# Designing a minibinder for sterile alpha motif domain-containing protein 13

The target is sterile alpha motif domain-containing protein 13, isoform X3, from Boreoeutheria.

Target sequence: MLSVDMENKENGSVGVKNSMENGRPPDPADWAVMDVVNYFRTAGFEEQASAFQEQEIDGKSLLLMTRNDVLTGLQLKLGPALKIYEYHVKPLQTKHLKNNSS

Starting binder: SRFYMLLRRLARRRGVSVRAVGNRYTLEDSKGNEFIVVLVSPSRVRVDQPYKYYPADRIIDALEEAVDRLGLRIVQ

In silico complex, binder last:
Amino acid sequence: MLSVDMENKENGSVGVKNSMENGRPPDPADWAVMDVVNYFRTAGFEEQASAFQEQEIDGKSLLLMTRNDVLTGLQLKLGPALKIYEYHVKPLQTKHLKNNSS
Amino acid sequence: SRFYMLLRRLARRRGVSVRAVGNRYTLEDSKGNEFIVVLVSPSRVRVDQPYKYYPADRIIDALEEAVDRLGLRIVQ
């Protein structure tokens, strides 16, 4: 009989199993530059993701970017810039503020 | 205006309606997304935040093409 130790930890040990989501920290504040770049690559912005790498934008920087930083500061075409801001940067910032509001 | 005429044509191809009041243009798609765009000068446009839903790709793509063809700059 094969060892059946495959997932014997699922009972009662839930708290730390999902500390990483999609191979990156769940809190964007903890993202390194390459975590940011990979986030946008997997979101369908492979061409635009290089702008984040070239400017060394990590998660903390991403959370501090203004709308103008995204729409005009990354030298992107308007369409991709709007999608990046409205679909990703703004929601991440909003969620971060809600999670850390005090 | 040239912006309105072009934007309306590009938007209609994508199922997006455009309503103009002065230099303020409201784009709406079939999902109920709305973008407000203001032609603040002959060469500059401001895009206000959406009111309802995303994704709004049809609106965004129409706007991008119009802005590109007329060489407009984005301001905030």

All structures and shifts in binding here are computed predictions, unconfirmed by measurement.

## Q49E/I74V

Problem: Is Q49E/I74V predicted to be better, worse or tied with the starting binder?

Solution: Far better. It becomes the reference, the best design so far, on which further changes are built. Binder loop residue Q49 only grazes target R67, E86 and K90, whereas E49 rests against R67 and forms a salt bridge with K90. Binder V74 keeps isoleucine's contacts with target T72 and L78. Charge pairing plausibly helps, but neither change is tested alone.

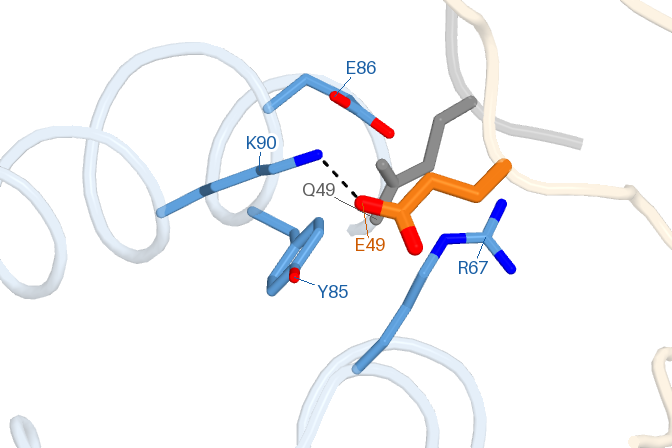
Q49E is shown with target R67, Y85, E86 and K90 (old side chain gray, new orange, target blue). The close-ups each come from a single predicted structure, whose polar contacts are dashed; some don't hold up in repeat predictions, and the text doesn't count them.

## E49K

Problem: Does predicted binding go down after E49K?

Solution: Yes, steeply. The salt bridge to target K90 disappears, as does binder D48's backbone hydrogen bond to target R67. Both target residues are positive and probably repel lysine.

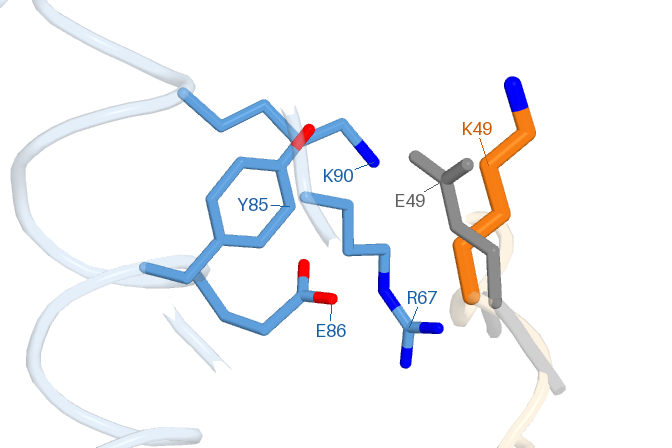
E49K appears with target R67, Y85, E86 and K90.

## A56E/D68Q

Problem: Does A56E/D68Q cost any predicted binding?

Solution: Yes, a great deal. Binder position 56 keeps its backbone hydrogen bond to target Y87, position 68 gives up a faint contact with target K77, and binder V74 leaves target T72. These small shifts hardly explain the drop.

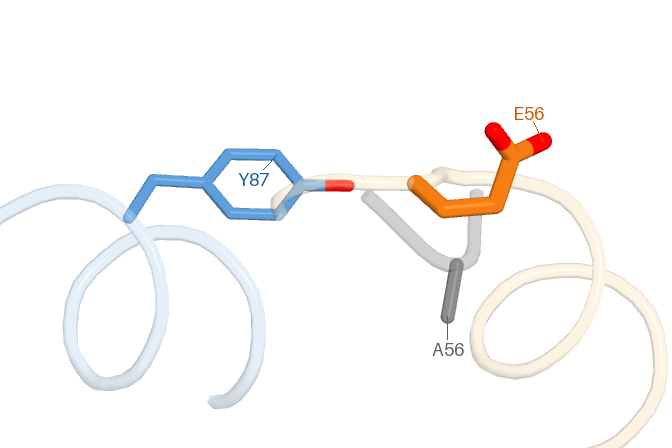
A56E is shown beside target Y87.

## D48N

Problem: Better, worse or a tie: how is D48N expected to fare?

Solution: About a tie, so the reference keeps D48. The backbone hydrogen bond from this loop position to target R67 fades, while binder Y53 meets target E86, perhaps compensating.

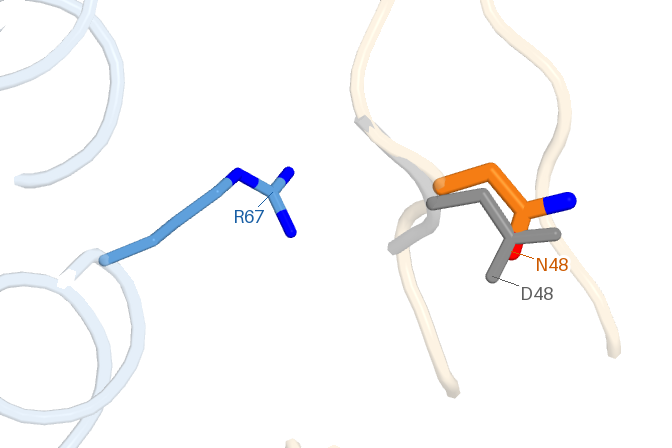
D48N appears beside target R67.

## E49R

Problem: Does modelled binding fall with E49R?

Solution: Yes, sharply. The binder cannot be placed reliably, leaving its contacts unknown. Like lysine, arginine presumably brings the wrong charge to target R67 and K90.

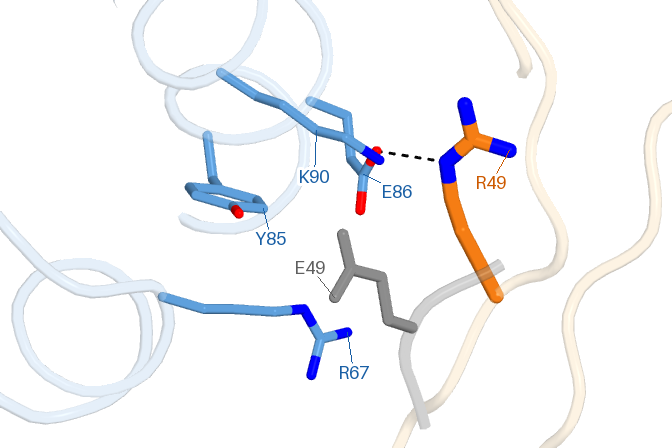
E49R is drawn with target R67, Y85, E86 and K90.

## D57Y

Problem: Is there a predicted binding cost to D57Y?

Solution: Yes, a large one. In the binder's second helix, D57 makes hydrogen bonds to target Y87, including one involving backbone. Tyrosine lies against target K83 and Y87 without those bonds, suggesting that bulk cannot replace a precise polar fit.

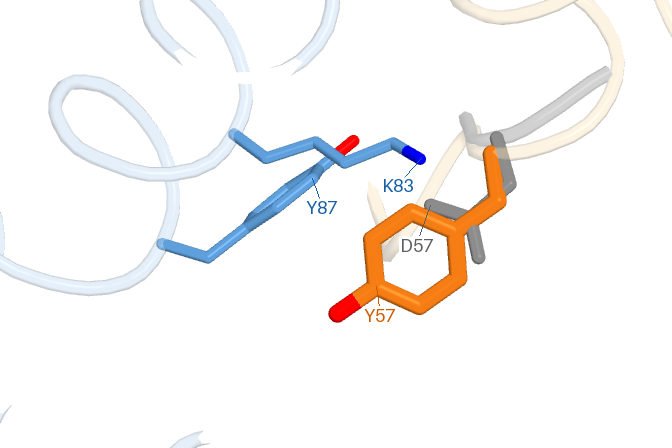
D57Y is shown with target K83 and Y87.

## P50D

Problem: Do the predictions rate P50D better, worse or level?

Solution: Far worse. Binder P50 nestles against target E86, but aspartate finds no lasting contact. It may repel that glutamate or loosen a loop that proline stiffens. Gains nearby, including a salt bridge from binder E49 to target R67, do not make up for it.

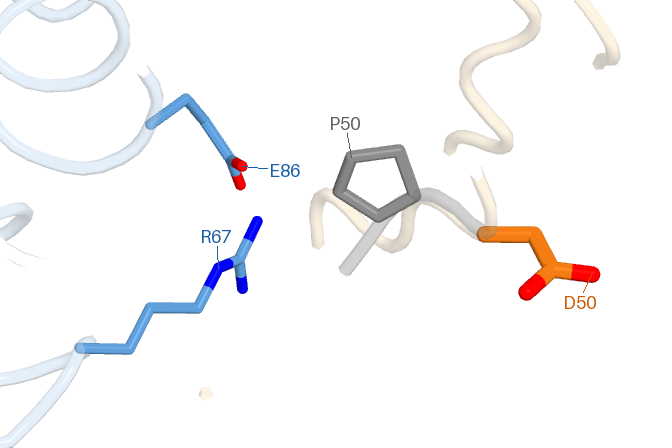
P50D appears with target R67 and E86.

## E49L

Problem: Does computed binding drop after E49L?

Solution: Yes, greatly, and no dependable binding arrangement emerges. Uncharged leucine cannot form glutamate's salt bridge with target K90, so merely avoiding positive charge here seems insufficient.

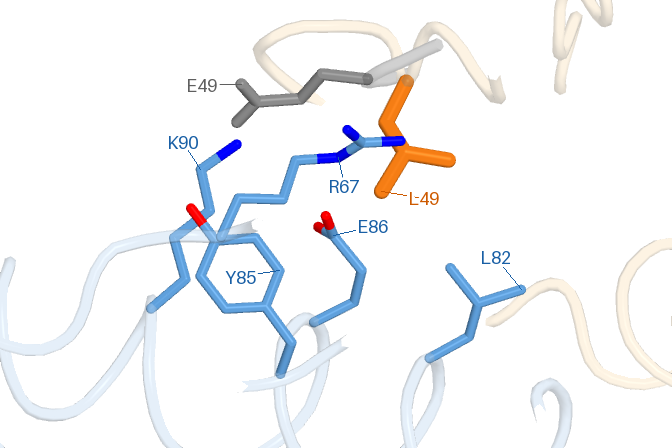
E49L is drawn with target R67, L82, Y85, E86 and K90.

## E49L/P50K

Problem: Does E49L/P50K give up any predicted binding?

Solution: Yes, a lot. Binder L49 touches target E86 in place of R67 and K90, while binder K50 loses proline's contact with E86. Binder D48's backbone bond to R67 also goes. Lysine finds no steady partner, despite the target's nearby glutamate.

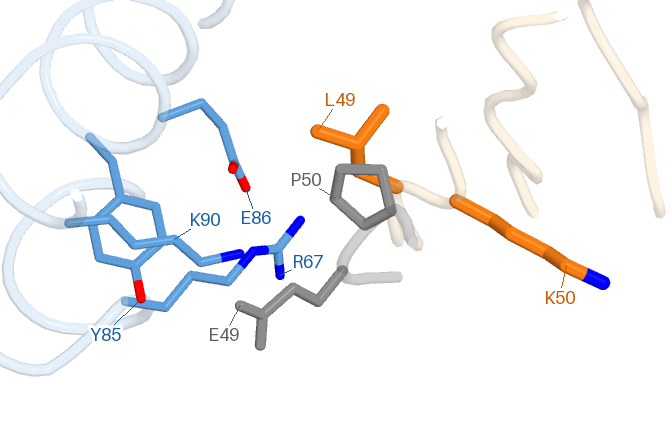
E49L/P50K appears with target R67, Y85, E86 and K90.

## Y53E/D57M

Problem: Is Y53E/D57M a predicted gain, loss or tie?

Solution: A large loss, with no trustworthy placement of the binder. In the reference, Y53 has no steady target contact, while D57 bonds to target Y87. Losing the polar aspartate is a likely cause, though Y53E may contribute.

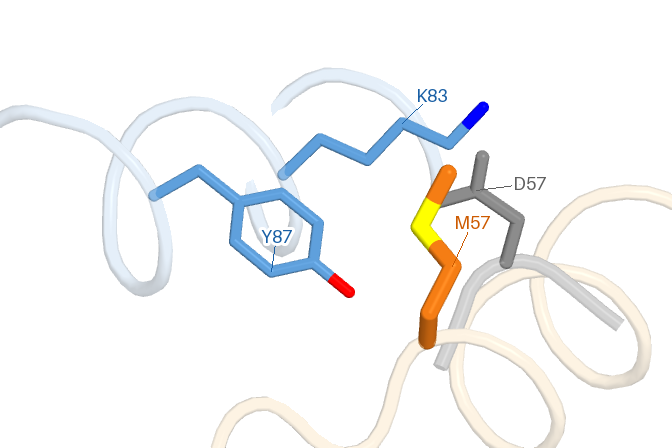
D57M is shown with target K83 and Y87.

## V47I/P55E

Problem: Is binding expected to weaken with V47I/P55E?

Solution: Yes, it weakens. On the binder's fourth strand, I47 preserves valine's contacts with target R67, L78 and L82. However, binder E55 only brushes target Y87, where proline sits snugly, and binder F35 loses target L82. Poorer packing from either change could be responsible.

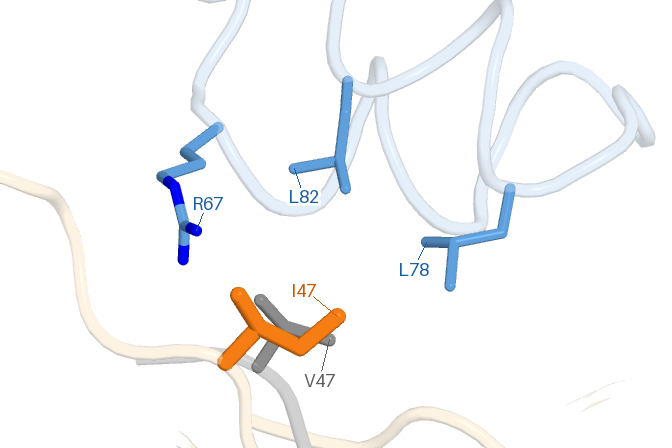
V47I appears with target R67, L78 and L82.

## D48S/D57E

Problem: Does D48S/D57E cost anything in modelled binding?

Solution: Yes, heavily, and the binder's position becomes uncertain. The reference's aspartates bond to target R67 and Y87 respectively. Glutamate keeps the charge at 57 but may be too long, although its effect cannot be separated from serine's.

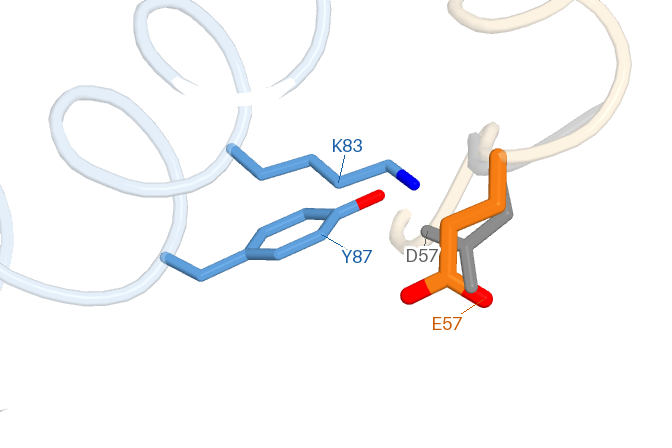
D57E is drawn with target K83 and Y87.

## V74L

Problem: Which prediction fits V74L: better, worse or tied?

Solution: Worse. Leucine in this binder loop retains target T72 and L78 and even reaches L71, but binder V47 loses target L78. Its shape may disturb neighboring packing, so an added contact need not help.

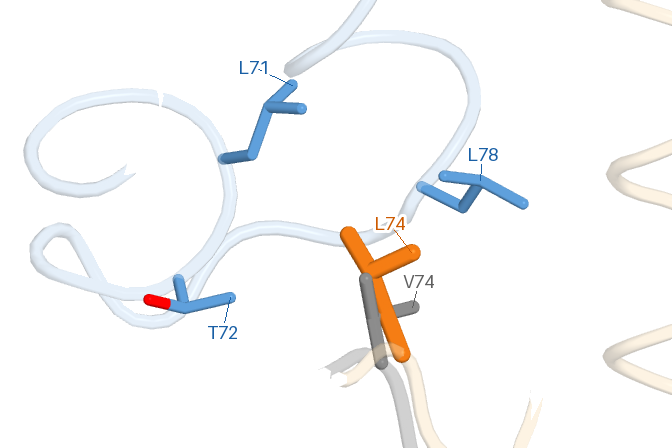
V74L is shown with target L71, T72 and L78.

## K31Y

Problem: Does predicted binding decline after K31Y?

Solution: No, it rises, and this design becomes the reference. Neither side chain at this binder loop position steadily touches the target, so the effect is presumably indirect. Binder E49 gains a salt bridge to target R67, while also nearing the target's like-charged E86, and binder K52 meets target Y87.

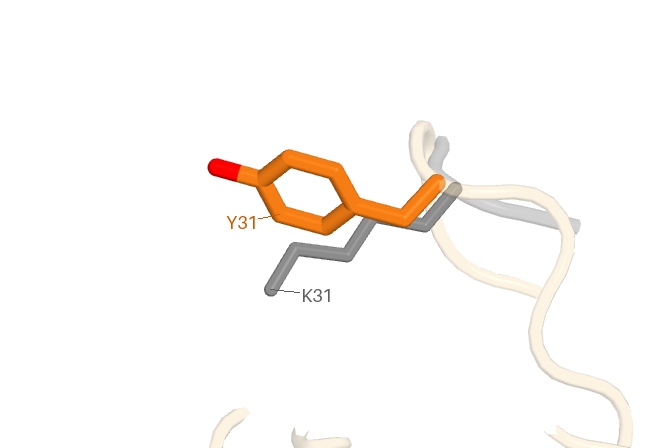
K31Y is shown with no target residue close enough to draw.

## D57G/I60M

Problem: Does D57G/I60M carry a computed binding cost?

Solution: Yes, a severe one, leaving no reliable model of the complex. In the reference, D57 bonds to target Y87, and I60 fits against target G79, L82 and K83. Glycine removes a polar side chain and may destabilize the helix, while flexible methionine may fit less well.

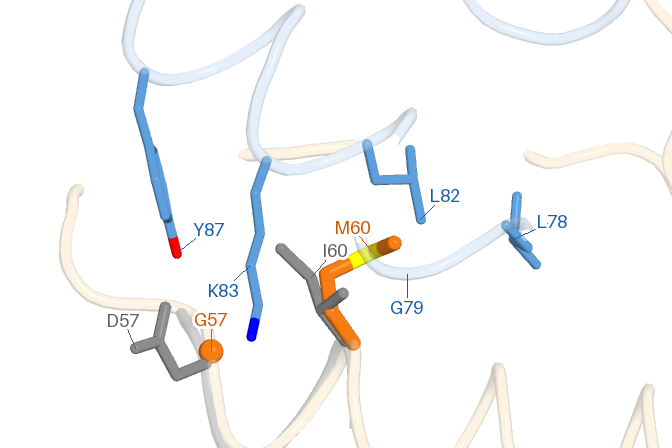
D57G/I60M is overlaid on the reference's pose, with target L78, G79, L82, K83 and Y87.

## D57W/D61Y

Problem: Is D57W/D61Y predicted to beat, trail or match the reference?

Solution: It trails badly, with no convincing placement. The two aromatics replace acids that hydrogen-bond to target Y87 and form a salt bridge with target K83. Both lost charge and crowding could matter.

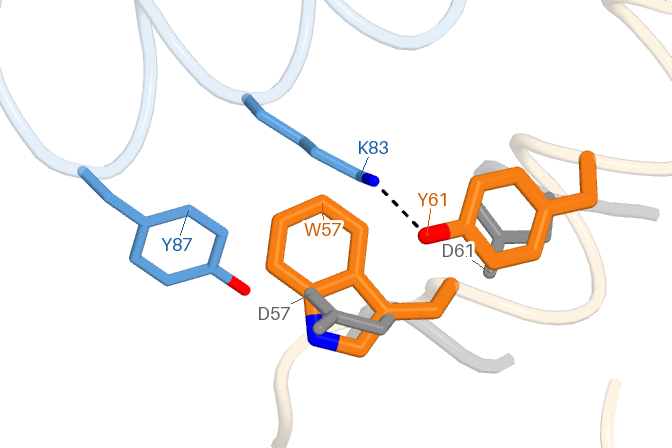
D57W/D61Y appears with target K83 and Y87.

## D61R/L63R

Problem: Does expected binding go down with D61R/L63R?

Solution: Yes, by a wide margin, and the new contacts are uncertain. Binder D61 pairs with target K83, which would probably repel arginine. Binder L63 leans on target L78, a hydrophobic partner unlikely to welcome charge.

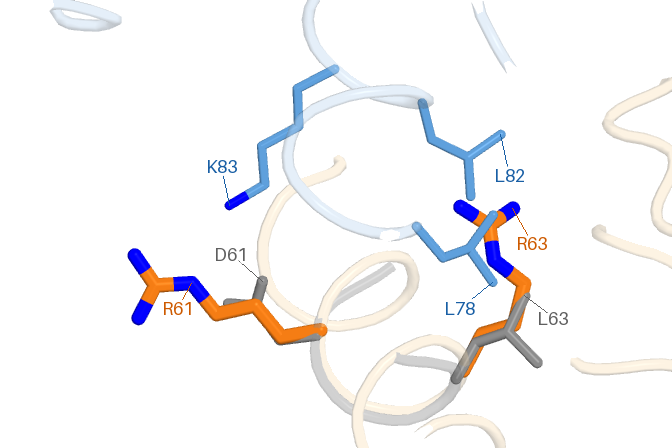
D61R/L63R is overlaid on the reference's pose, with target L78, L82 and K83.

## D48E/E64G

Problem: Does D48E/E64G cost any predicted binding?

Solution: No, it gains, and becomes the reference. Binder E48 keeps the backbone bond to target R67, while binder G64 gives up glutamate's hydrogen bond to target G79. Binder Y53 settles against target E86 and Y87 as binder K52 and P55 lose contact. That loop rearrangement may help, but neither change can be credited alone.

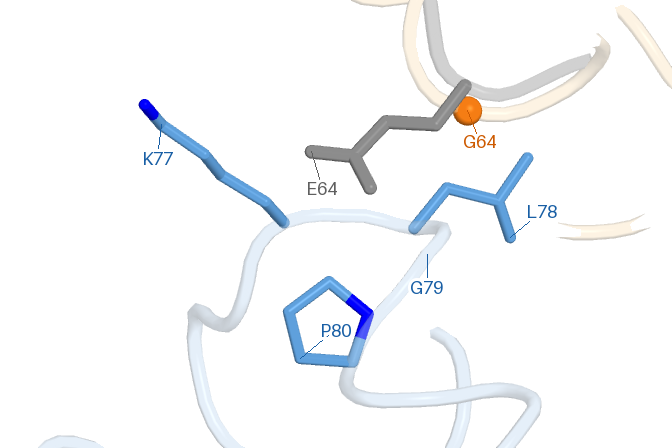
E64G is shown with target K77, L78, G79 and P80.

## K31Y/D48E/Q49E/E64G/I74V

The best design overall carries these five changes. It is predicted to bind far better than the start, with a confidently modelled interface.

Final sequence: SRFYMLLRRLARRRGVSVRAVGNRYTLEDSYGNEFIVVLVSPSRVRVEEPYKYYPADRIIDALGEAVDRLGLRVVQ

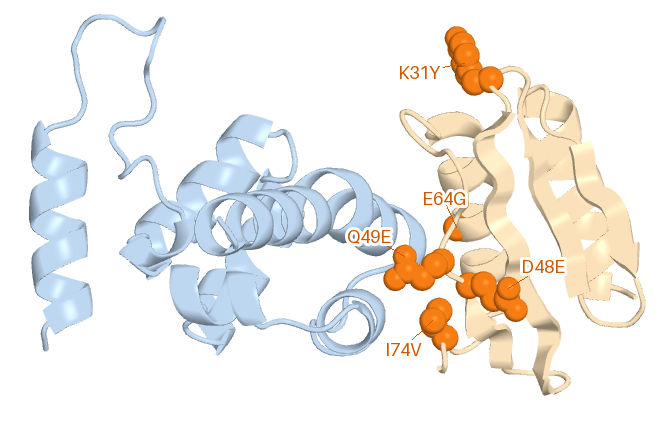
The final complex shows the target in pale blue, the binder in pale orange and the changed side chains as orange spheres.

## What this target wants

The predictions favor well-placed acids on the binder: E49 between target R67 and K90, D57 bonding to target Y87, and D61 paired with target K83. The evidence is most direct at 49 and 57, where changes are tested singly.

They also favor hydrophobic packing. Binder V47, L63, V67 and V74 gather around target L78, and binder I60 covers target G79, L82 and K83. In the binder's loop, P50 and Y53 rest on target E86, with Y53 also holding target Y87. Backbone hydrogen bonds link binder positions 47 and 48 to target R67, and 56 to target Y87.

The predictions argue against lysine, arginine or leucine at binder position 49, aspartate at 50 and leucine at 74. Every design that replaces D57 or D61 also fares far worse, though usually with a second change, so these short, acidic side chains are best kept.